The starting design was a nanobody that sat across the helices and strands of its target, a bacterial RelE/ParE family toxin from a type II toxin-antitoxin system. Every structure and binding effect described here was computed, not measured.

The target: MKIRILESAIEDLKRGYEFYEKLSKGLGGYFIDTLFSDIDSLQLYGGIHQRQFGYHRMLSKRFPFAIYYKVHEDTVIVYAILDCRQNPNKIQKRLNF

The starting nanobody: DVQLVESGGGLVQAGGSLRLSCAASGFSIMFYPMYWGRQAPGKGREWVSGINPRGNKTAYASSVKGRFTISRDNAKNTLYLQMNNLKPEDTALYYCARSLEFHIVENVDEFDHWGQGTQVTVSS

Folding the sequences together gives this model.
């Protein structure tokens, strides 16, 4: 499957990188490597994850983040990468505009 | 304000080497696959090389494989192309590019942004 990450999800990754890098030098890089590994798995597993708010929701292996995506004609489109601990209404608002 | 600015081109004799640099601004290259393409006089754009966001996967056009090495320095927001054993047929305007596709694509039509390029001229 092809994988495309929307700019809104890239901004989510950048915010996560900045947050973790401020906590500890190098932790931002580890966050990005982990999230990229999680996203890369969607080449094989795209479409199998349970849905929330109309999107497939994949949990990161090592960070409290969820990857929200849809599948369109064998392409995974990543819409958002959001902290699991935030208010569900805020997540739904982000995903539904 | 995505900008890609190439440098390091010049005139070099066949068999020589050059190292190209691509400075990115307005975005962080760490989130995107990055590429080099080239355009020889009177010809269309040619895909040359690509590197994934992590830098652990690379791809090369068959015409440059074994001679060119793509690399990235995400901390400096800079992409590189080391060109060894240059041939007259490598003469071209070299430009760097990015794509929105997460994995390396091998088609210049998939680039969403590219720079103005730097001229490489290889004399025999």
């Amino acid at each position: 499957m092809k994988i495309r990450i929307l700019e809104s999800a890239i901004e989510d990754l950048k915010r996560g990188y900045e947050f973790y890098e401020k906590l500890s030098k190098g932790l931002g890089g580890y966050f990005i490597d982990t999230l990229f590994s999680d996203i890369d798995s969607l080449q094989l597993y795209g479409g199998i994850h349970q849905r929330q708010f109309g999107y497939h929701r994949m949990l990161s292996k090592r960070f409290p983040f969820a990857i929200y995506y849809k599948v369109h004609e064998d392409t995974v489109i990543v819409y958002a990468i959001l902290d699991c601990r935030q208010n569900p209404n805020k997540i739904q608002k982000r995903l539904n505009f | 304000d995505v900008q890609l600015v190439e440098s390091g081109g010049g005139l070099v004799q066949a068999g020589g080497s050059l190292r190209l640099s691509c400075a990115a601004s307005g975005f962080s290259i760490m989130f995107y696959p990055m590429y080099w393409g080239r355009q020889a006089p009177g010809k269309g754009r040619e895909w040359v090389s690509g590197i994934n966001p992590r830098g652990n996967k690379t791809a090369y056009a068959s015409s440059v494989k074994g001679r060119f090495t793509i690399s990235r320095d995400n901390a400096k927001n800079t992409l590189y192309l080391q060109m060894n054993n240059l041939k007259p047929e490598d003469t071209a305007l070299y430009y760097c590019a990015r794509s929105l596709e997460f994995h390396i694509v091998e088609n210049v039509d998939e680039f969403d942004h590219w720079g103005q390029g730097t001229q490489v001229t290889v004399s025999s």

Counting sequentially along each chain, the binder's CDR1 loop laid Phe31 against the target's helices, while CDR2 reached target Asp33 and Phe36. CDR3 ran beside a strand, where binder Phe102 shared a backbone hydrogen bond with target Ile3.

The first candidate carried P53Q, at a proline that rested on target Phe36. Its predicted binding was judged better than the start's, and the change was kept. Glutamine touched the same ring, while binder Glu110 gained a salt bridge to target Lys2 and a few other contacts disappeared. Removing the rigid proline may have let the loops settle differently.

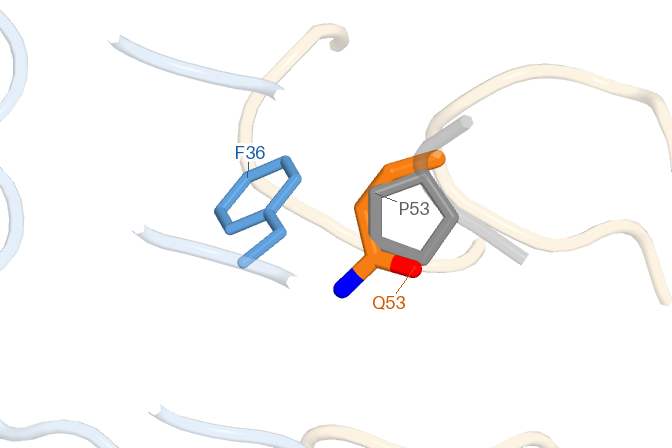
P53Q is shown beside target Phe36, with the old side chain gray, the new one orange and the target blue. Here and below, any dashes link polar atoms that lie close in one sampled model; the discussion ignores those that don't recur across predictions.

Next came F31L, where phenylalanine lay against target Ile10, Leu13, Lys14 and Ile32. The change neither helped nor hurt modelled binding and was set aside. Leucine lost Leu13 but apparently covered enough of this largely nonpolar patch.

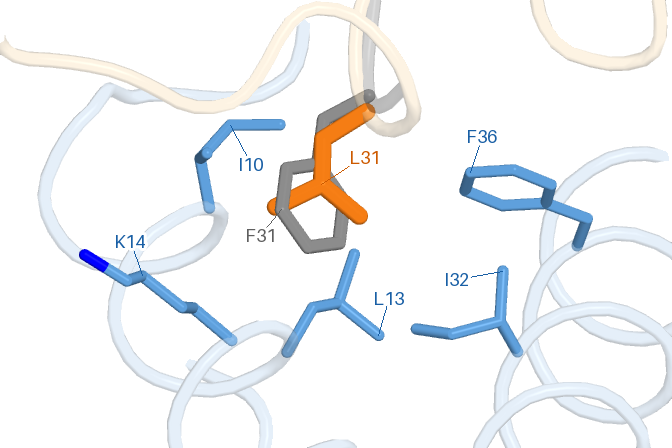
F31L is shown among target Ile10, Leu13, Lys14 and Ile32.

F31L was then paired with Y32K, at a tyrosine that touched target Ile10. This was probably a worse binder, by prediction. Leu31 covered the patch, and Lys32 traded Ile10 for a salt bridge to target Glu7. Since F31L alone had been neutral, replacing the tyrosine was the likelier cost.

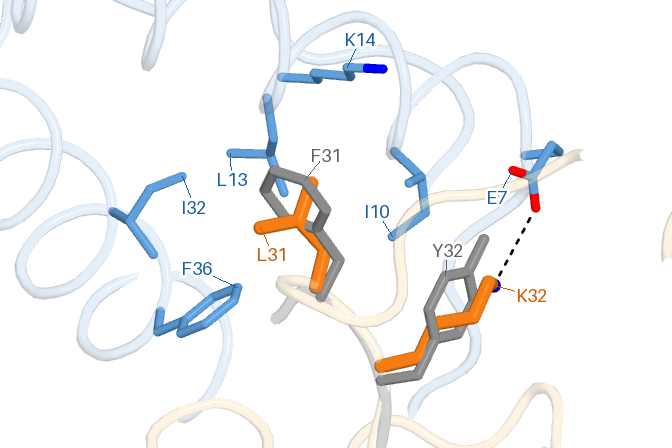
F31L and Y32K are shown with target residues including Glu7 and Ile10.

R54K and L100Y replaced an arginine salt-bridged to target Asp33 and a leucine lying against target Arg4. Computed affinity improved over the best design so far, and both were carried forward. Lys54 touched Asp33 without the bridge, and Tyr100 stayed against Arg4. Aromatic rings can pair well with arginine, but neither change was tested alone.

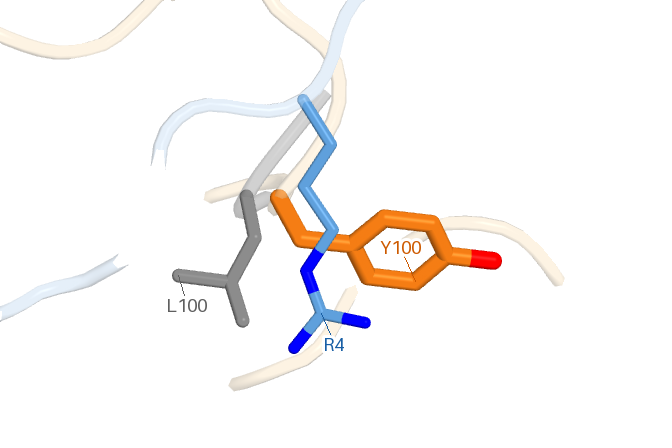
L100Y is shown beside target Arg4.

The following candidate combined M30F, at a methionine touching target Tyr17, with F31L on the helical patch. The prediction was no effect on binding, so neither stayed. Phe30 reached target Tyr17 and Ile32, while Leu31 held only Ile10 and Lys14. One position may have made up for the other.

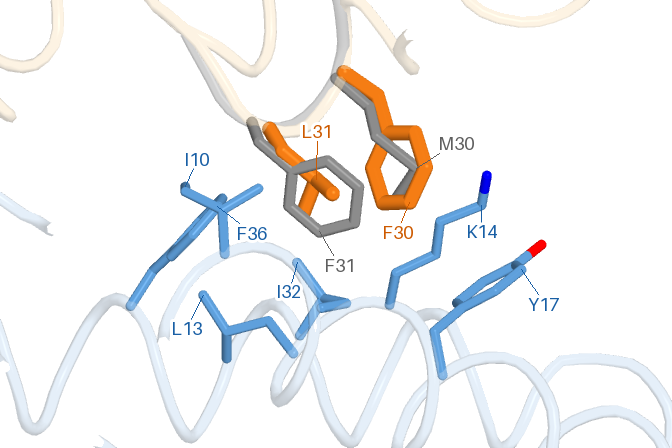
M30F and F31L are shown with target Ile10, Leu13, Lys14, Tyr17 and Ile32.

E101Y and F102K came together. The glutamate had only grazed target Lys2 and Ile3, whereas the phenylalanine nestled among Ile3, Ile5, Phe36, Ile39 and Asp40. Between this candidate and the best design so far, neither was the better predicted binder, and the earlier design stayed. Tyr101 leaned on target Lys2. Lys102 kept the backbone bond, Ile3 and Phe36, and formed a salt bridge with Asp40, which lost its hydrogen bond to binder His103. Gains and losses may have cancelled.

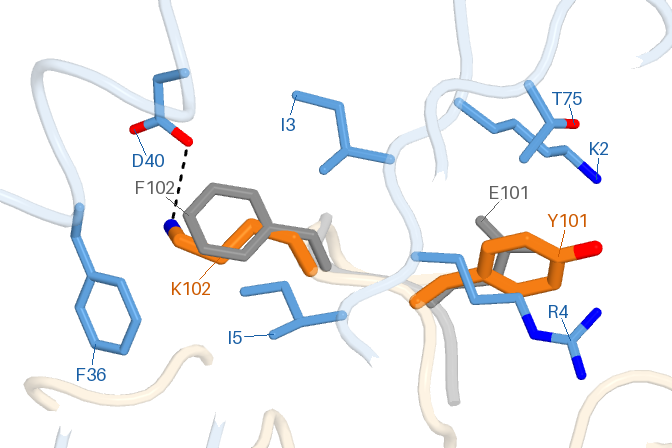
E101Y and F102K are shown with target Lys2, Ile3, Phe36 and Asp40.

Q53V replaced the glutamine resting on target Phe36. Its modelled binding was judged worse. Valine still touched the ring, but binder Phe31 lost target Ile32, so the branched side chain may have shifted the neighbouring loop.

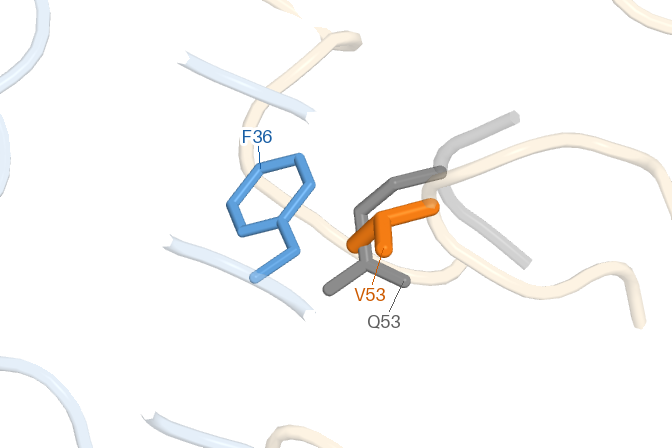
Q53V is shown beside target Phe36.

F31E and E110I changed the phenylalanine on the helical patch and a glutamate that just brushed target Lys2. Together they hurt predicted binding badly. The candidate could not be placed reliably on the target, leaving no contacts to read. A charge on that nonpolar patch was a plausible cause, though not an isolated one.

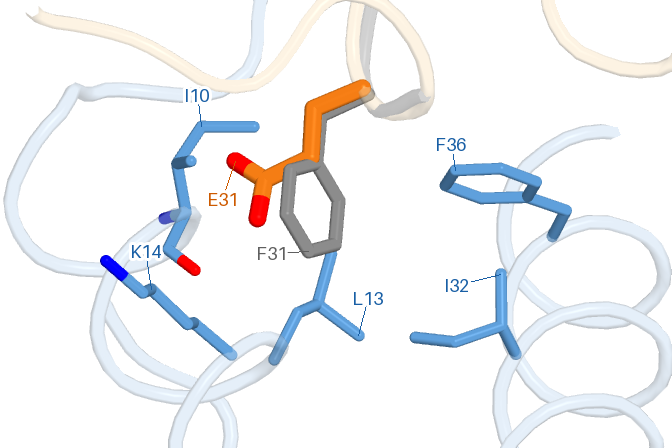
F31E is laid onto the earlier design's pose, near target Ile10, Leu13, Lys14 and Ile32.

K54N and F102I altered the lysine against target Asp33 and the phenylalanine spanning the target's strand and helix. This was expected to be a far worse binder. Asn54 hydrogen-bonded to Asp33, and Ile102 kept the backbone bond but no longer reached target Phe36 or Asp40. That shorter reach may have mattered, although K54N could have contributed.

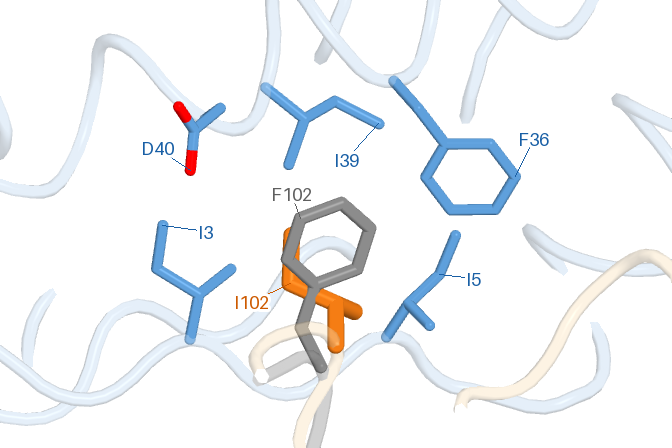
F102I is shown among target Ile3, Ile5, Phe36, Ile39 and Asp40.

Then came F31W on the helical patch, with Y100R at the tyrosine against target Arg4. Computed affinity declined. Tryptophan kept the phenylalanine's partners, but binder Met30 lost target Tyr17, and Arg100 put a positive charge beside Arg4. Crowding, repulsion or both could have been responsible.

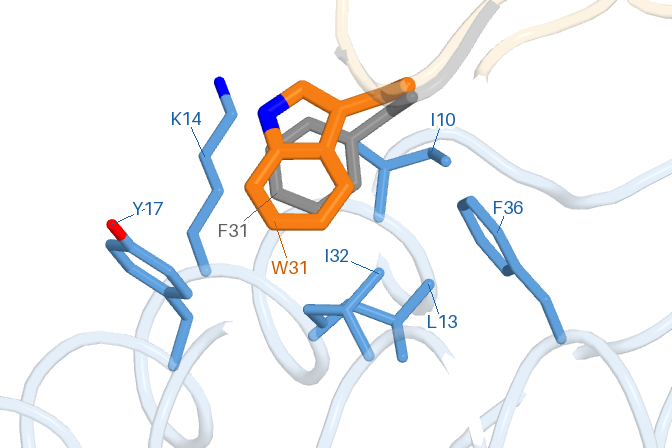
F31W is shown with target Ile10, Leu13, Lys14, Tyr17 and Ile32.

Q53P and E101D replaced the glutamine on target Phe36 and the glutamate skimming Lys2 and Ile3. The prediction was sharply reduced binding. Pro53 still met Phe36 and Asp101 formed a salt bridge with Lys2, while target Glu7 exchanged its bridge to binder Arg98 for a hydrogen bond to binder Tyr32. Undoing the earlier gain at position 53 probably explained part of the drop.

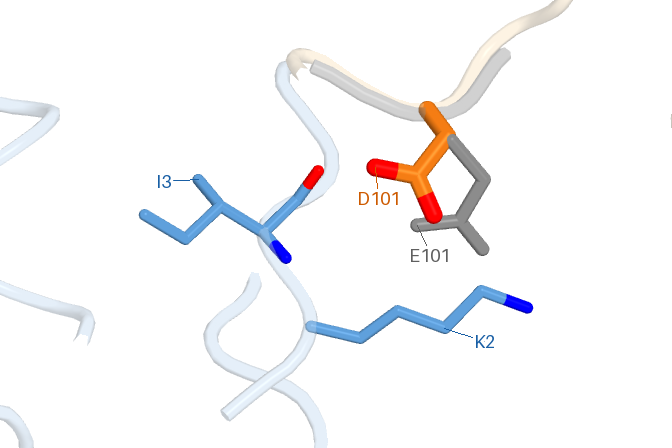
E101D is shown beside target Lys2 and Ile3.

Y100A and E101Y changed the tyrosine on target Arg4 and that same loosely engaged glutamate. Of this candidate and the best design so far, the better predicted binder was the candidate, and both changes were kept. Ala100 still touched Arg4 and added a backbone hydrogen bond to target Ile5, while Tyr101 lay across Lys2 and Arg4. Moving the ring along by one residue may have improved the strand pairing, despite binder Asp112 approaching the like charge of target Glu7.

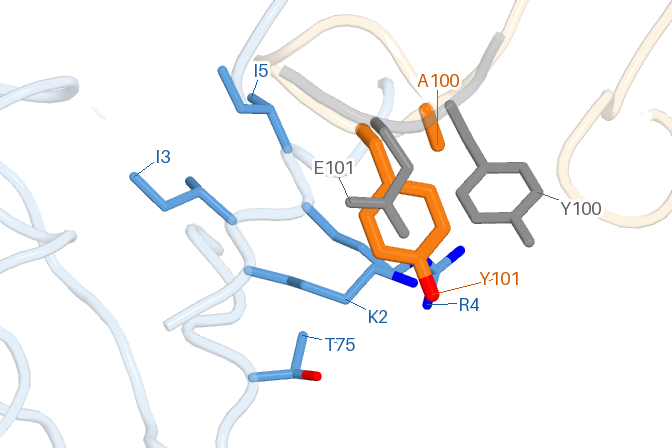
Y100A and E101Y are shown along target Lys2, Ile3, Arg4 and Ile5.

Q53F returned to the glutamine on target Phe36. Its computed binding was judged worse. The two rings touched, and binder Asp112 no longer sat close to target Glu7, so the contacts did not explain the loss.

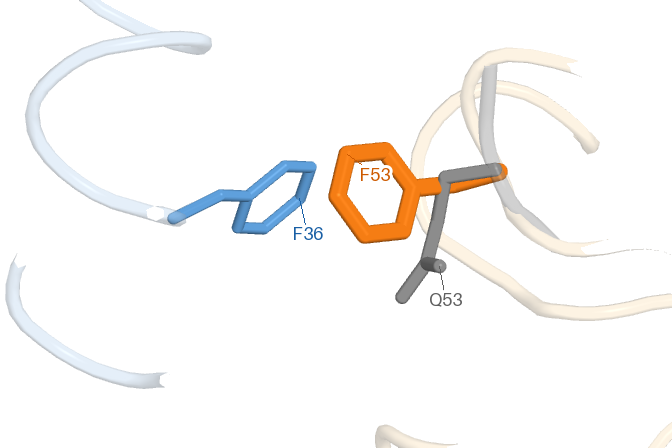
Q53F is shown beside target Phe36.

Y101P and H103P replaced the tyrosine across target Lys2 and Arg4, and a histidine that hydrogen-bonded to Asp40 and touched Gln43. They hurt modelled binding severely. Pro101 met target Ile5, Pro103 made little contact, and the backbone bonds to target Ile3 and Ile5 vanished. Proline constrains the backbone, and the pair probably distorted the strand pairing.

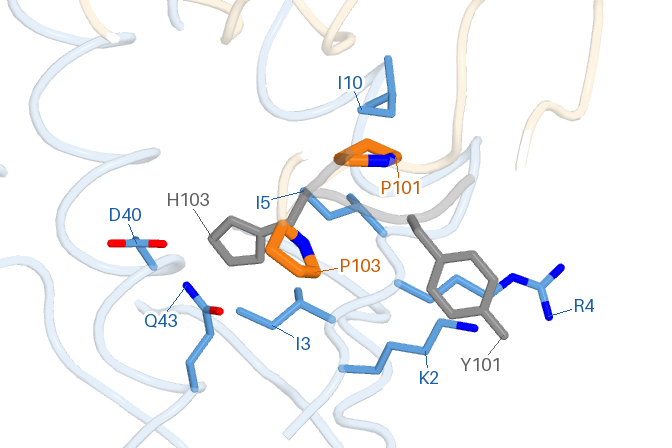
Y101P and H103P are shown with target Lys2, Ile3, Arg4, Ile5, Asp40 and Gln43.

Q53I and Y101E changed the glutamine on target Phe36 and the tyrosine on Lys2 and Arg4. This was predicted to be a far worse binder. Ile53 kept Phe36, and Glu101 touched Lys2 and hydrogen-bonded to the backbone of target Ile3, but lost Arg4. Binder Lys54 also lost the salt bridge it had by then formed with target Asp33. Either change could have been costly.

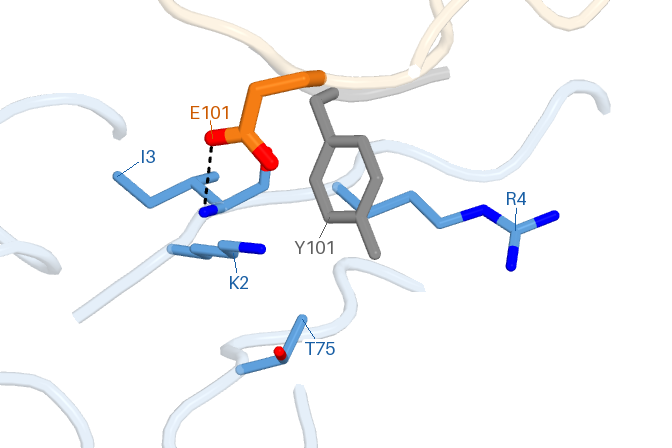
Y101E is shown with target Lys2, Ile3, Arg4 and Thr75.

F31L on the helical patch was next combined with A100L, at the alanine touching target Arg4 and bonded to Ile5. Computed affinity was on par with the best design so far, which stayed. Leu31 lost target Leu13, and Leu100 lost Arg4 but kept the backbone bond, suggesting that those side-chain contacts were dispensable.

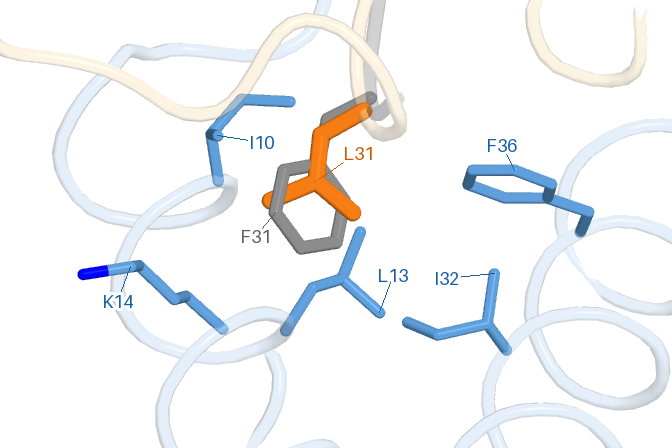
F31L is shown among target Ile10, Leu13, Lys14, Ile32 and Phe36.

F31R and Q53Y replaced the phenylalanine on the helical patch and the glutamine on target Phe36. The prediction was greatly reduced binding. Arg31 held only target Ile10 and Lys14, and Tyr53 stayed on Phe36, while binder Met30 and Phe102 lost target Tyr17 and Ile39 respectively. Both the charge and the bulky ring may have fitted poorly.

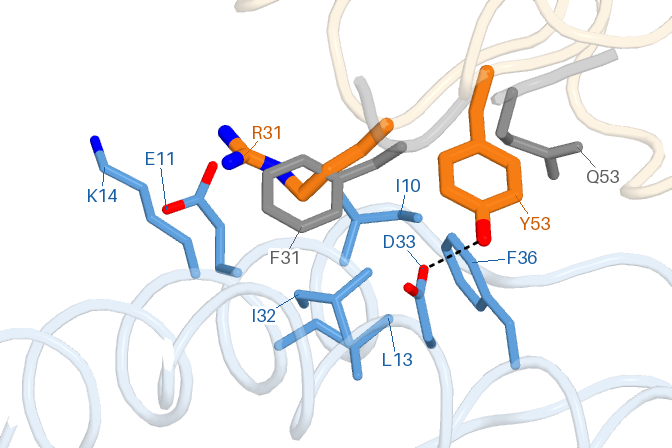
F31R and Q53Y are shown with target Ile10, Leu13, Lys14, Ile32 and Phe36.

The best design overall therefore carried P53Q, R54K, L100A and E101Y. It was predicted to bind far better than the start, with a confidently modelled interface.

Its sequence: DVQLVESGGGLVQAGGSLRLSCAASGFSIMFYPMYWGRQAPGKGREWVSGINQKGNKTAYASSVKGRFTISRDNAKNTLYLQMNNLKPEDTALYYCARSAYFHIVENVDEFDHWGQGTQVTVSS

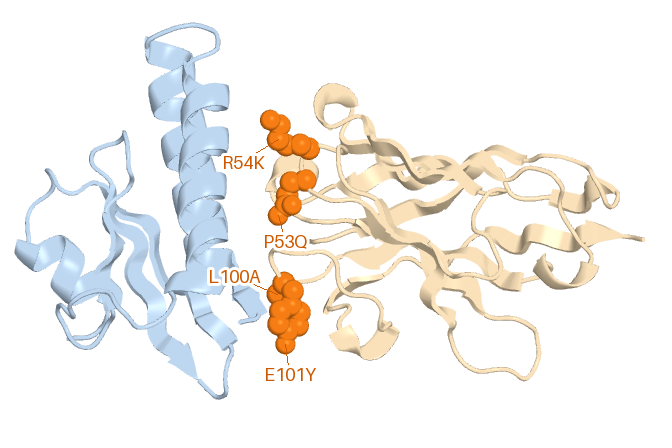
The final complex is shown with the target pale blue, the binder pale orange and the changed side chains as orange spheres.

So what did this target want? The predictions favored a CDR3 paired with the target's strand, through backbone bonds from binder positions 100 and 102 to Ile5 and Ile3. Alanine or leucine served at 100, alongside Tyr101 across target Lys2 and Arg4, Phe102 reaching to Phe36, and His103 bonded to Asp40. On the helices, they favored phenylalanine or leucine at binder position 31, tyrosine at 32 and glutamine at 53, with a positive residue at 54 facing target Asp33.

They argued against proline, valine or phenylalanine at 53. Less certainly, since these came in paired changes, they also disfavored a charge at 31, lysine at 32, arginine at 100, isoleucine at 102 and prolines within the paired strand.